# Fitting a helical minibinder to V-type ATP synthase subunit F

This site on V-type ATP synthase subunit F posed a problem of mixed chemistry. Its helices and strands presented a broad nonpolar surface, rich in isoleucine and leucine and interrupted by a tyrosine hydroxyl, while the surrounding loops carried charged side chains and exposed backbone. A binder had to cover the greasy surface without depriving the polar groups of hydrogen-bond partners.

Target sequence: MAKVDIVAIAEDDTVLLFNAIGIKTYTIKEKVALEKKIAELALEKCKIIYLSESLYELVPEVIEKYELESYPIIIPLPLKETKESVGIKQIKKNVEKAIGFDIL

Starting binder sequence: SDEKIRALRMAREAYQRSLEAIRRRGLSEEELRELEDAQERLGRSLVEFAREIFDEREARRRFRERQ

Predicted starting complex, target first:
């Protein structure tokens, strides 16, 4: 993959999960570093950036800037297991659906 | 094992959110074509990853049955 179209960024190593499906990942905790990385990716014509919800909330000015442009499309992801409602039963149900693999 | 299944679920969630975000954006036909290529690659990677998980689990089951 010579050109990076899709990237995932989170504040800890949970983002490394995406390496398994060929998504380039970065672990970034600091607002300024995050802003710089997003600007770099935009200059490189990255199309999709997944941000953990924590990072998404950290840079609202950046989110607003790129909403007016075609790229990059910045998408928040809930990378943490649920802290506000722990759904162990729901996690097991979701695993069964993933093994069934109905996404096409 | 649990980490791989979690990774697949989160990647599926990412894929679904990408489809919604693209639909809302009002992109040109050229921009849509470019994103469709990226989404298609992600979709194929998801299918391959799911197959790898299934094959790994099946191989472990067969190994245990031979013991």
């Amino acid at each position: 993959m010579a050109k990076v179209d899709i990237v995932a960024i989170a504040e800890d190593d949970t983002v490394l999960l995406f390496n398994a499906i060929g998504i380039k990942t970065y672990t970034i905790k600091e607002k300024v570093a995050l802003e710089k990385k997003i600007a770099e990716l935009a200059l490189e014509k990255c199309k999709i950036i997944y941000l953990s919800e924590s990072l998404y909330e950290l840079v609202p000015e950046v989110i607003e800037k790129y909403e007016l442009e075609s790229y990059p499309i910045i998408i928040p992801l809930p990378l943490k297991e649920t802290k506000e409602s722990v759904g162990i039963k729901q996690i097991k149900k979701n695993v069964e659906k993933a093994i069934g693999f109905d996404i096409l | 094992s649990d980490e791989k299944i979690r990774a697949l679920r989160m990647a599926r969630e990412a894929y679904q959110r990408s489809l919604e975000a693209i639909r809302r954006r009002g992109l040109s036909e050229e921009e849509l074509r470019e994103l469709e290529d990226a989404q298609e690659r992600l979709g194929r990677s998801l299918v391959e990853f799911a197959r790898e998980i299934f094959d790994e689990r099946e191989a472990r089951r067969r190994f245990r049955e031979r013991q």

The binder was 67 residues long, with two helices joined by a loop. Each variant was made from the best design at that point, called the baseline, and compared with it. All structures and outcomes here were computed predictions, and none was checked by experiment.

## 1. A14->G

The A14->G variant was predicted to bind more strongly than the starting design. In the binder's first helix, A14 had rested against target Y50 and L77, with its backbone hydrogen-bonded to Y50. Glycine kept the hydrogen bond and gave up the packing. Elsewhere, binder M10 gained contact with target F18, while binder A11 and A21 lost contact with target I21 and I75, respectively.

Glycine usually costs a helix some stability, so something presumably compensated. Removing the methyl group may have let the helix settle more comfortably over the tyrosine. This variant became the baseline.

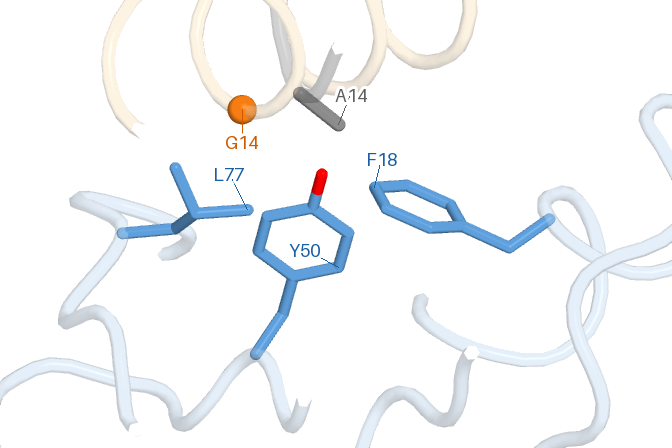
Binder replacement A14->G, with the old side chain in gray, the new residue in orange, and target F18, Y50 and L77 in blue. These views use one predicted model apiece and draw its polar contacts as dashes; only those that persist from model to model count as bonds in the text.

## 2. A11->V

Against the target, A11->V made for a far worse binder in the prediction. Binder A11, a helical turn before G14, lay against target F18 in the baseline. With valine there, the binder could not be placed reliably, so there were no new contacts to examine.

Valine is wider than alanine, and its branching next to the backbone suits a helix poorly. Crowding against the target ring was therefore a plausible cause, as was a weakened helix. Alanine was retained.

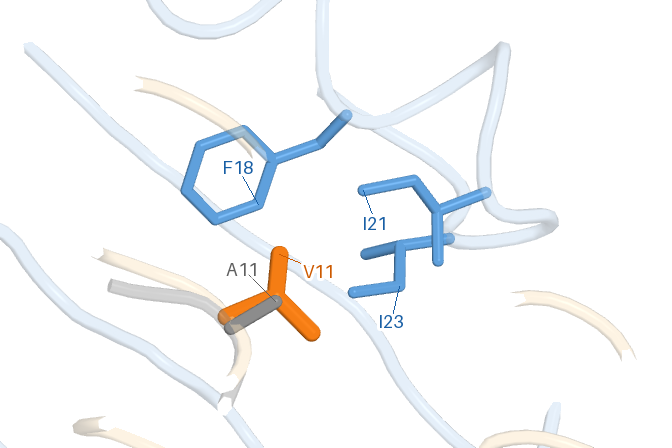
Binder replacement A11->V beside target F18, I21 and I23.

## 3. L8->V

With L8->V, binding was expected to decrease sharply relative to the baseline. Binder L8, also in the first helix, had made no persistent contact with the target, yet the valine variant had no dependable bound arrangement.

The contacts did not explain the loss. Leucine favors a helix more than valine does and reaches farther, so the replacement may have disturbed the binder's own structure. It was not carried forward.

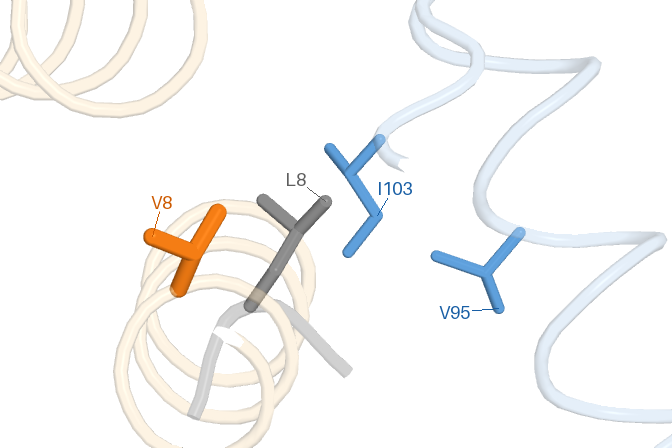
Binder replacement L8->V, shown with target V95 and I103.

## 4. V47->L

As for V47->L, predicted binding was essentially unaffected. Position 47 lay in the binder's second helix, and neither valine nor leucine engaged the target consistently. The somewhat larger side chain was apparently accommodated without adding anything to the interface. The baseline kept V47.

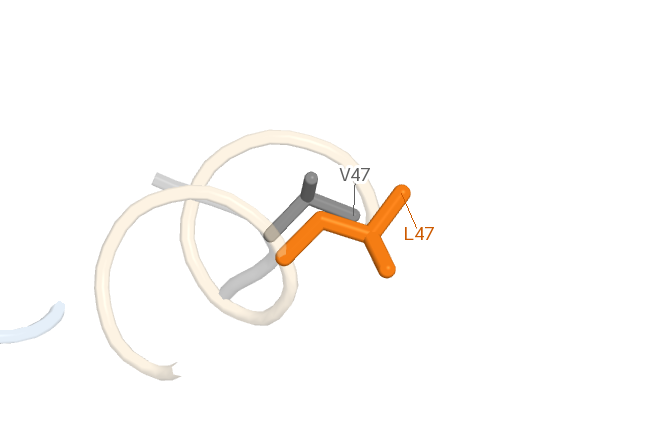
Binder replacement V47->L, with the old binder laid onto the new pose and no target residue near enough to draw.

## 5. Y15->L

Tried Y15->L; binding to the target dropped steeply, per the model. Binder Y15, next to G14 in the first helix, had only grazed target Y50. The leucine variant yielded no trustworthy complex.

So light a contact hardly accounted for so large a loss. The aromatic ring may have supported the packing of the binder's helices, or filled space in a way that leucine could not. Tyrosine stayed.

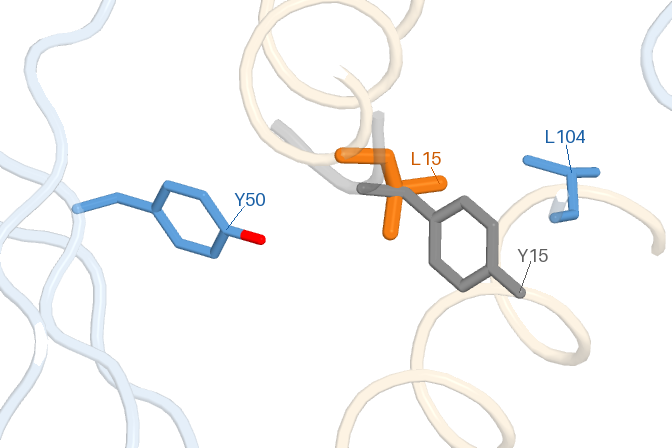
Binder replacement Y15->L with target Y50 and L104.

## 6. K4->E

For modelled binding to the target, K4->E was very harmful. Binder K4, near the start of the first helix, had no stable target partner in this baseline, and with glutamate the binder's position became uncertain.

No lost contact explained the result. The replacement reversed a charge directly after binder D2 and E3, and the resulting acidic cluster may have upset electrostatics within the binder or toward the target. The baseline was unchanged.

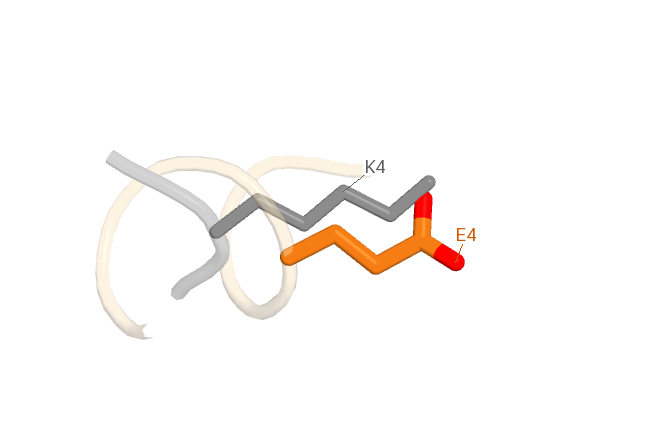
Binder replacement K4->E, with no target residue close enough to be shown.

## 7. L35->Y

The L35->Y variant was predicted to bind far more strongly. In the binder's second helix, L35 had packed against target K47, I48, Y71 and I73. Tyrosine kept the packing with K47, I48 and I73 and added hydrogen bonds to the target backbone at K47 and S70.

The surrounding contacts shifted too. Binder E34 exchanged its hydrogen bond to target Y71 for a salt bridge with target K47. Binder E31 also let go of Y71, and binder R25 came to rest against target E67.

Tyrosine seemed to suit this boundary between strand and loop, since its ring could cover nonpolar side chains while its hydroxyl offered a partner to exposed backbone. This variant became the baseline, carrying G14 and Y35.

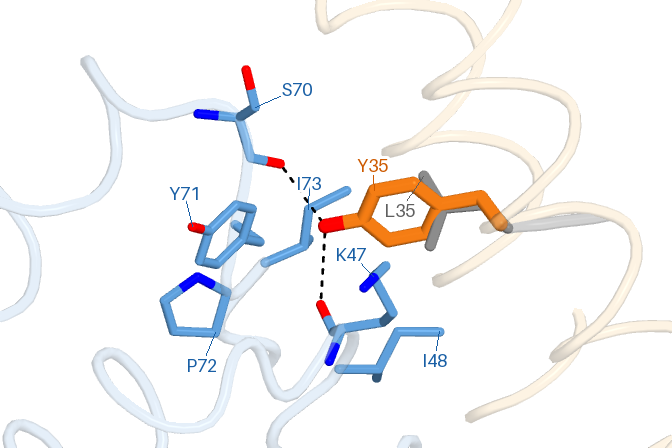
Binder replacement L35->Y among target K47, I48, S70, Y71, P72 and I73.

## 8. M10->I, Q39->L and Q67->N

Together, M10->I, Q39->L and Q67->N made for a better predicted binder. In the first helix, binder M10 had contacted target F18, P78 and L79, whereas isoleucine contacted F18, L77 and P78. In the second helix, binder Q39 had only brushed target I6, I48 and Y50, whereas leucine packed against I48. The binder's last residue, 67, had no lasting target contact in either form. Binder K4 also gained contact with target L17, and binder A11 with target F18 and I21.

Exchanging a polar amide for leucine beside nonpolar strand residues made chemical sense, and isoleucine may have reseated the first helix. No replacement was tested alone, however, so the gain belonged to the set. All three entered the baseline.

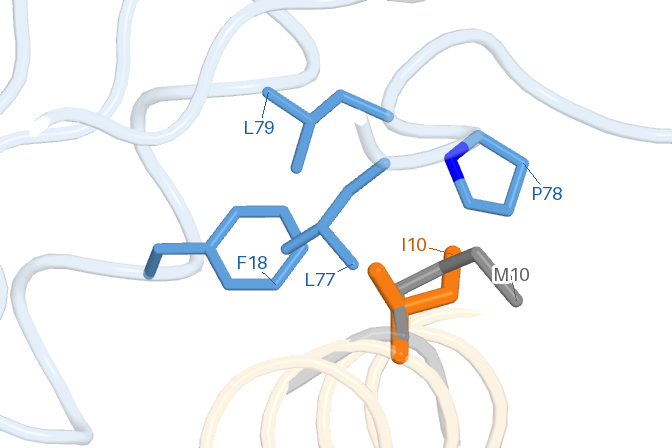
Binder replacement M10->I with target F18, L77, P78 and L79.

## 9. F54->M

With F54->M, binding was expected to stay level with the baseline. Binder F54, late in the second helix, had leaned on target I99 and F101, while methionine held no regular contact. Losing that packing at no evident cost suggested that it contributed little. The baseline kept F54.

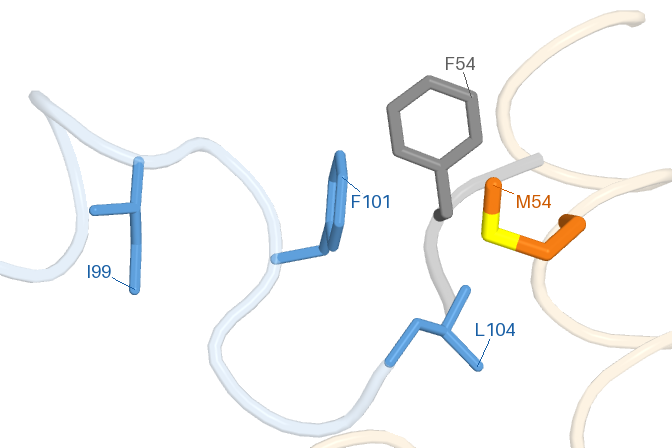
Binder replacement F54->M with target I99, F101 and L104.

## 10. F54->Y

In the case of F54->Y, computed binding was about the same. Tyrosine preserved the contact that binder F54 had made with target I99, though not the one with F101. An aromatic ring bearing a hydroxyl thus fitted here, but it formed no hydrogen bond to the target. The replacement was not adopted.

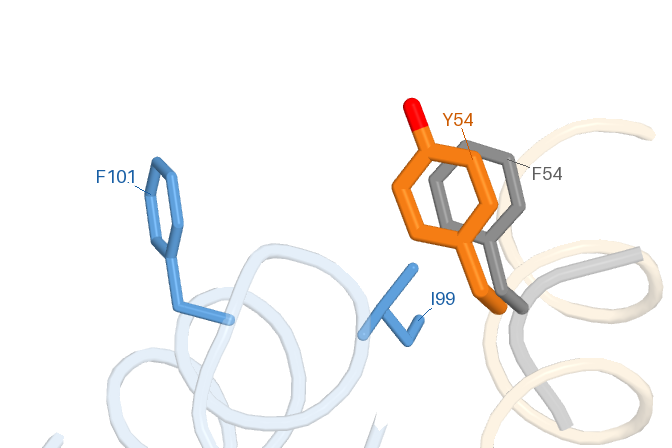
Binder replacement F54->Y beside target I99 and F101.

## 11. F54->E

Tried F54->E; binding to the target held steady, per the model. Glutamate gave up the packing against target I99 and F101, and binder R25 lost its hydrogen bond to the backbone of target E67.

Aromatic, flexible nonpolar and charged side chains had now all fared alike at binder position 54. This implied a peripheral position, despite its hydrophobic contacts. F54 remained in the baseline.

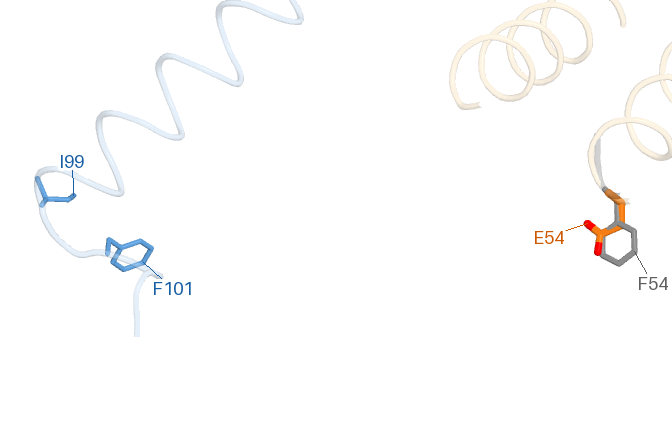
Binder replacement F54->E, shown with target I99 and F101.

## 12. E13->L, S18->A and S45->A

For predicted binding, the combination of E13->L, S18->A and S45->A was inconsequential. In the binder's first helix, L13 kept glutamate's contact with target L77 and extended it to P78. Binder A18 lost serine's hydrogen bond to target Y50 and only skimmed I48, Y50 and I75. In the second helix, binder A45 still touched target I21 but no longer hydrogen-bonded to its backbone.

Elsewhere, binder I10 reached target L79, and binder E31 and E34 regained target Y71. Binder K4, A11 and R17 lost their packing with target L17, I21 and L77, respectively. Gains may have offset losses, or the serine hydrogen bonds may have been worth little. The baseline stood.

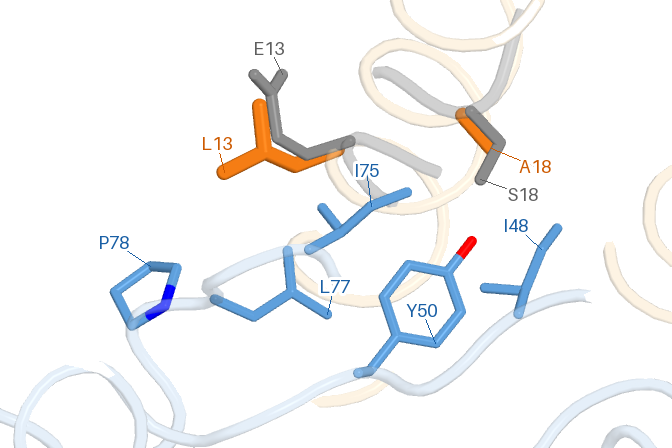
Binder replacements S18->A and E13->L with target I48, Y50, I75, L77 and P78.

## 13. A7->F, E13->L and E31->V

The variant with A7->F, E13->L and E31->V was predicted to bind about as strongly as the baseline. Binder A7 had touched target L17 and F18, and phenylalanine reached I21 as well. Binder L13 again added target P78 to its contact with L77. In the second helix, binder V31 traded glutamate's hydrogen bond to target S70 for packing against Y71.

Binder E3 took over from K4 against target L17, and binder R6 formed a salt bridge with target E81. Binder I10 left target F18 and P78 for L79. The larger ring may have displaced neighboring contacts as it made its own, although its effect was not isolated. None of these replacements was kept.

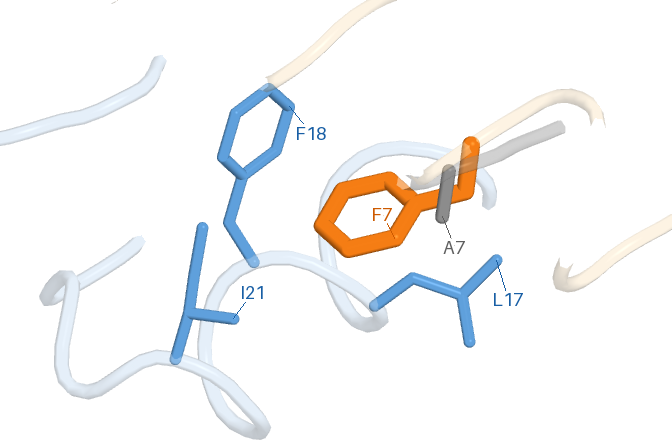
Binder replacement A7->F with target L17, F18 and I21, the old binder laid onto the new pose.

## 14. R9->I

R9->I left the binder essentially unchanged in predicted strength. At this first-helix position, both arginine and isoleucine lay against target I91, and farther away binder F54 lost contact with target F101. Arginine had probably been using the nonpolar part of its side chain, a role that isoleucine could also fill. The baseline kept R9.

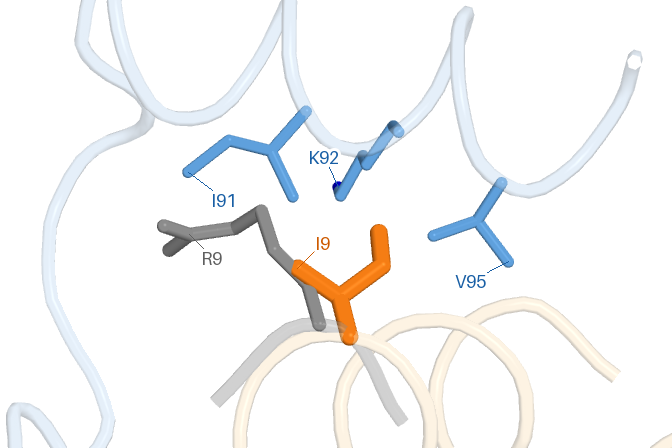
Binder replacement R9->I near target I91, K92 and V95.

## 15. Q16->L, Y35->H and F54->E

With Q16->L, Y35->H and F54->E combined, binding was expected to remain level with the baseline. Binder position 16, in the first helix, had no consistent target contact before or after, and E54 again gave up target I99 and F101. Binder H35 retained packing with target K47 and I73 and the hydrogen bond to the S70 backbone, but lost the I48 contact and the bond to the K47 backbone. Binder R25 and E31 lost hydrogen bonds to target Y66 and S70, respectively, and binder E34 lost its packing against target K47.

Histidine, another ring able to form hydrogen bonds, appeared to preserve much of tyrosine's role, at least in this combination. The variant was not carried forward.

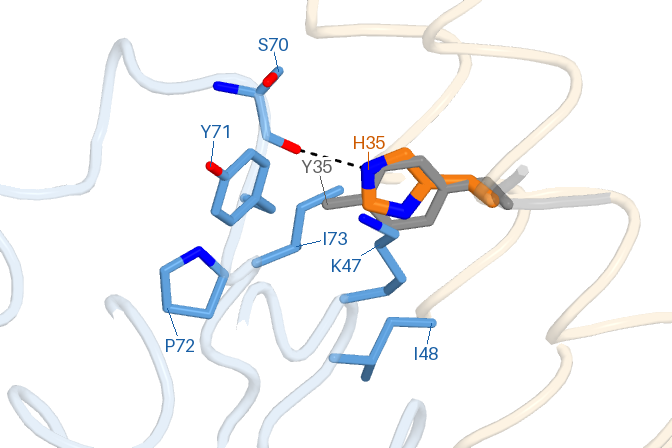
Binder replacement Y35->H among target K47, I48, S70, Y71, P72 and I73.

## 16. R6->K

As for R6->K, modelled binding was practically unaffected. From the first helix, binder R6 had hydrogen-bonded to the target backbone at P78 and K80 and rested against E81. Lysine kept the positive charge but sustained none of these contacts. Binder A11 and F54 also lost packing with target I21 and F101, respectively, and binder R25 lost its bond to the target E67 backbone.

The contacts did not explain why so little changed. Hydrogen bonds to this loop may have offered little advantage over bonds to water. R6 was retained.

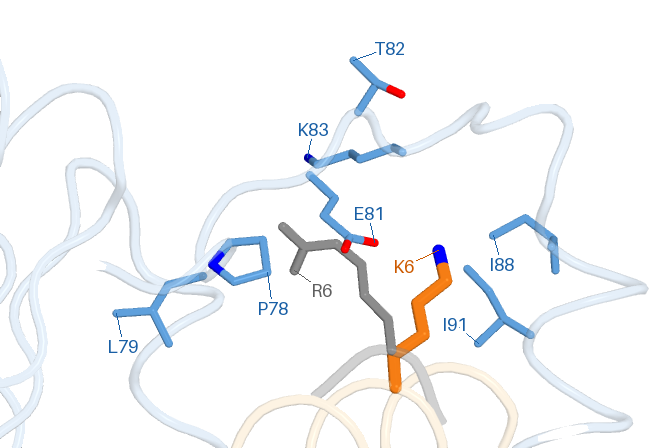
Binder replacement R6->K with target residues including P78, L79, E81 and T82.

## The best design and what the target wants

The best design was variant 8, which carried M10->I, A14->G, L35->Y, Q39->L and Q67->N. It was predicted to bind far better than the starting design, and its interface was modelled with confidence.

Final binder sequence: SDEKIRALRIAREGYQRSLEAIRRRGLSEEELREYEDALERLGRSLVEFAREIFDEREARRRFRERN

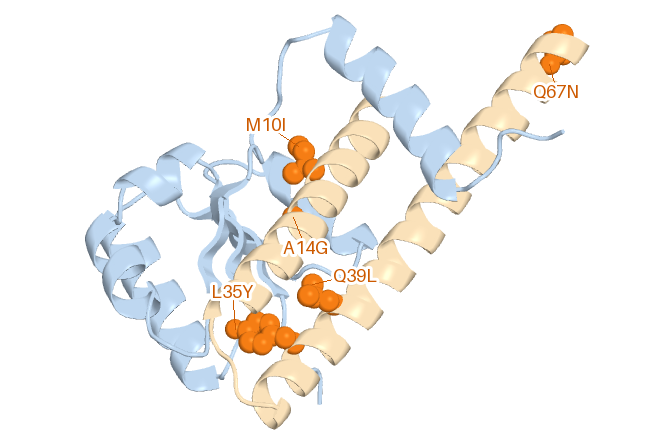
The whole final complex, with the target in pale blue, the binder in pale orange, and side chains that differ from the start as orange spheres.

Along the binder's first helix, the predictions favored small residues at the center of the interface: glycine at 14 over target Y50, and alanine at 11 against target F18 and I21. Nearby, binder I10 covered target F18, L77 and P78, although it was favored only as part of a set with L39 and N67. Binder R17 and R25 hydrogen-bonded to the target backbone, but were never varied.

On the second helix, the clearest preference was for a ring capable of hydrogen bonding at position 35, against target K47 and I73 and within reach of the S70 backbone. Tyrosine gave a large predicted gain, and histidine was tolerated in combination. Binder L39, L42, L46 and F49 supplied nonpolar cover for target I6, A20, I21, I23 and I48, flanked by salt bridges from binder E34 to target K47 and binder R41 to target D5.

The replacements tried at binder positions 6, 9, 47 and 54 made little predicted difference, as did the combinations that added nonpolar bulk at 7 and 13. The predictions strongly disfavored valine at 8 or 11, leucine at 15 and glutamate at 4. Positions 4, 8 and 15 had little or no target contact when tested, so sparse contact alone did not mark a residue as safe to replace.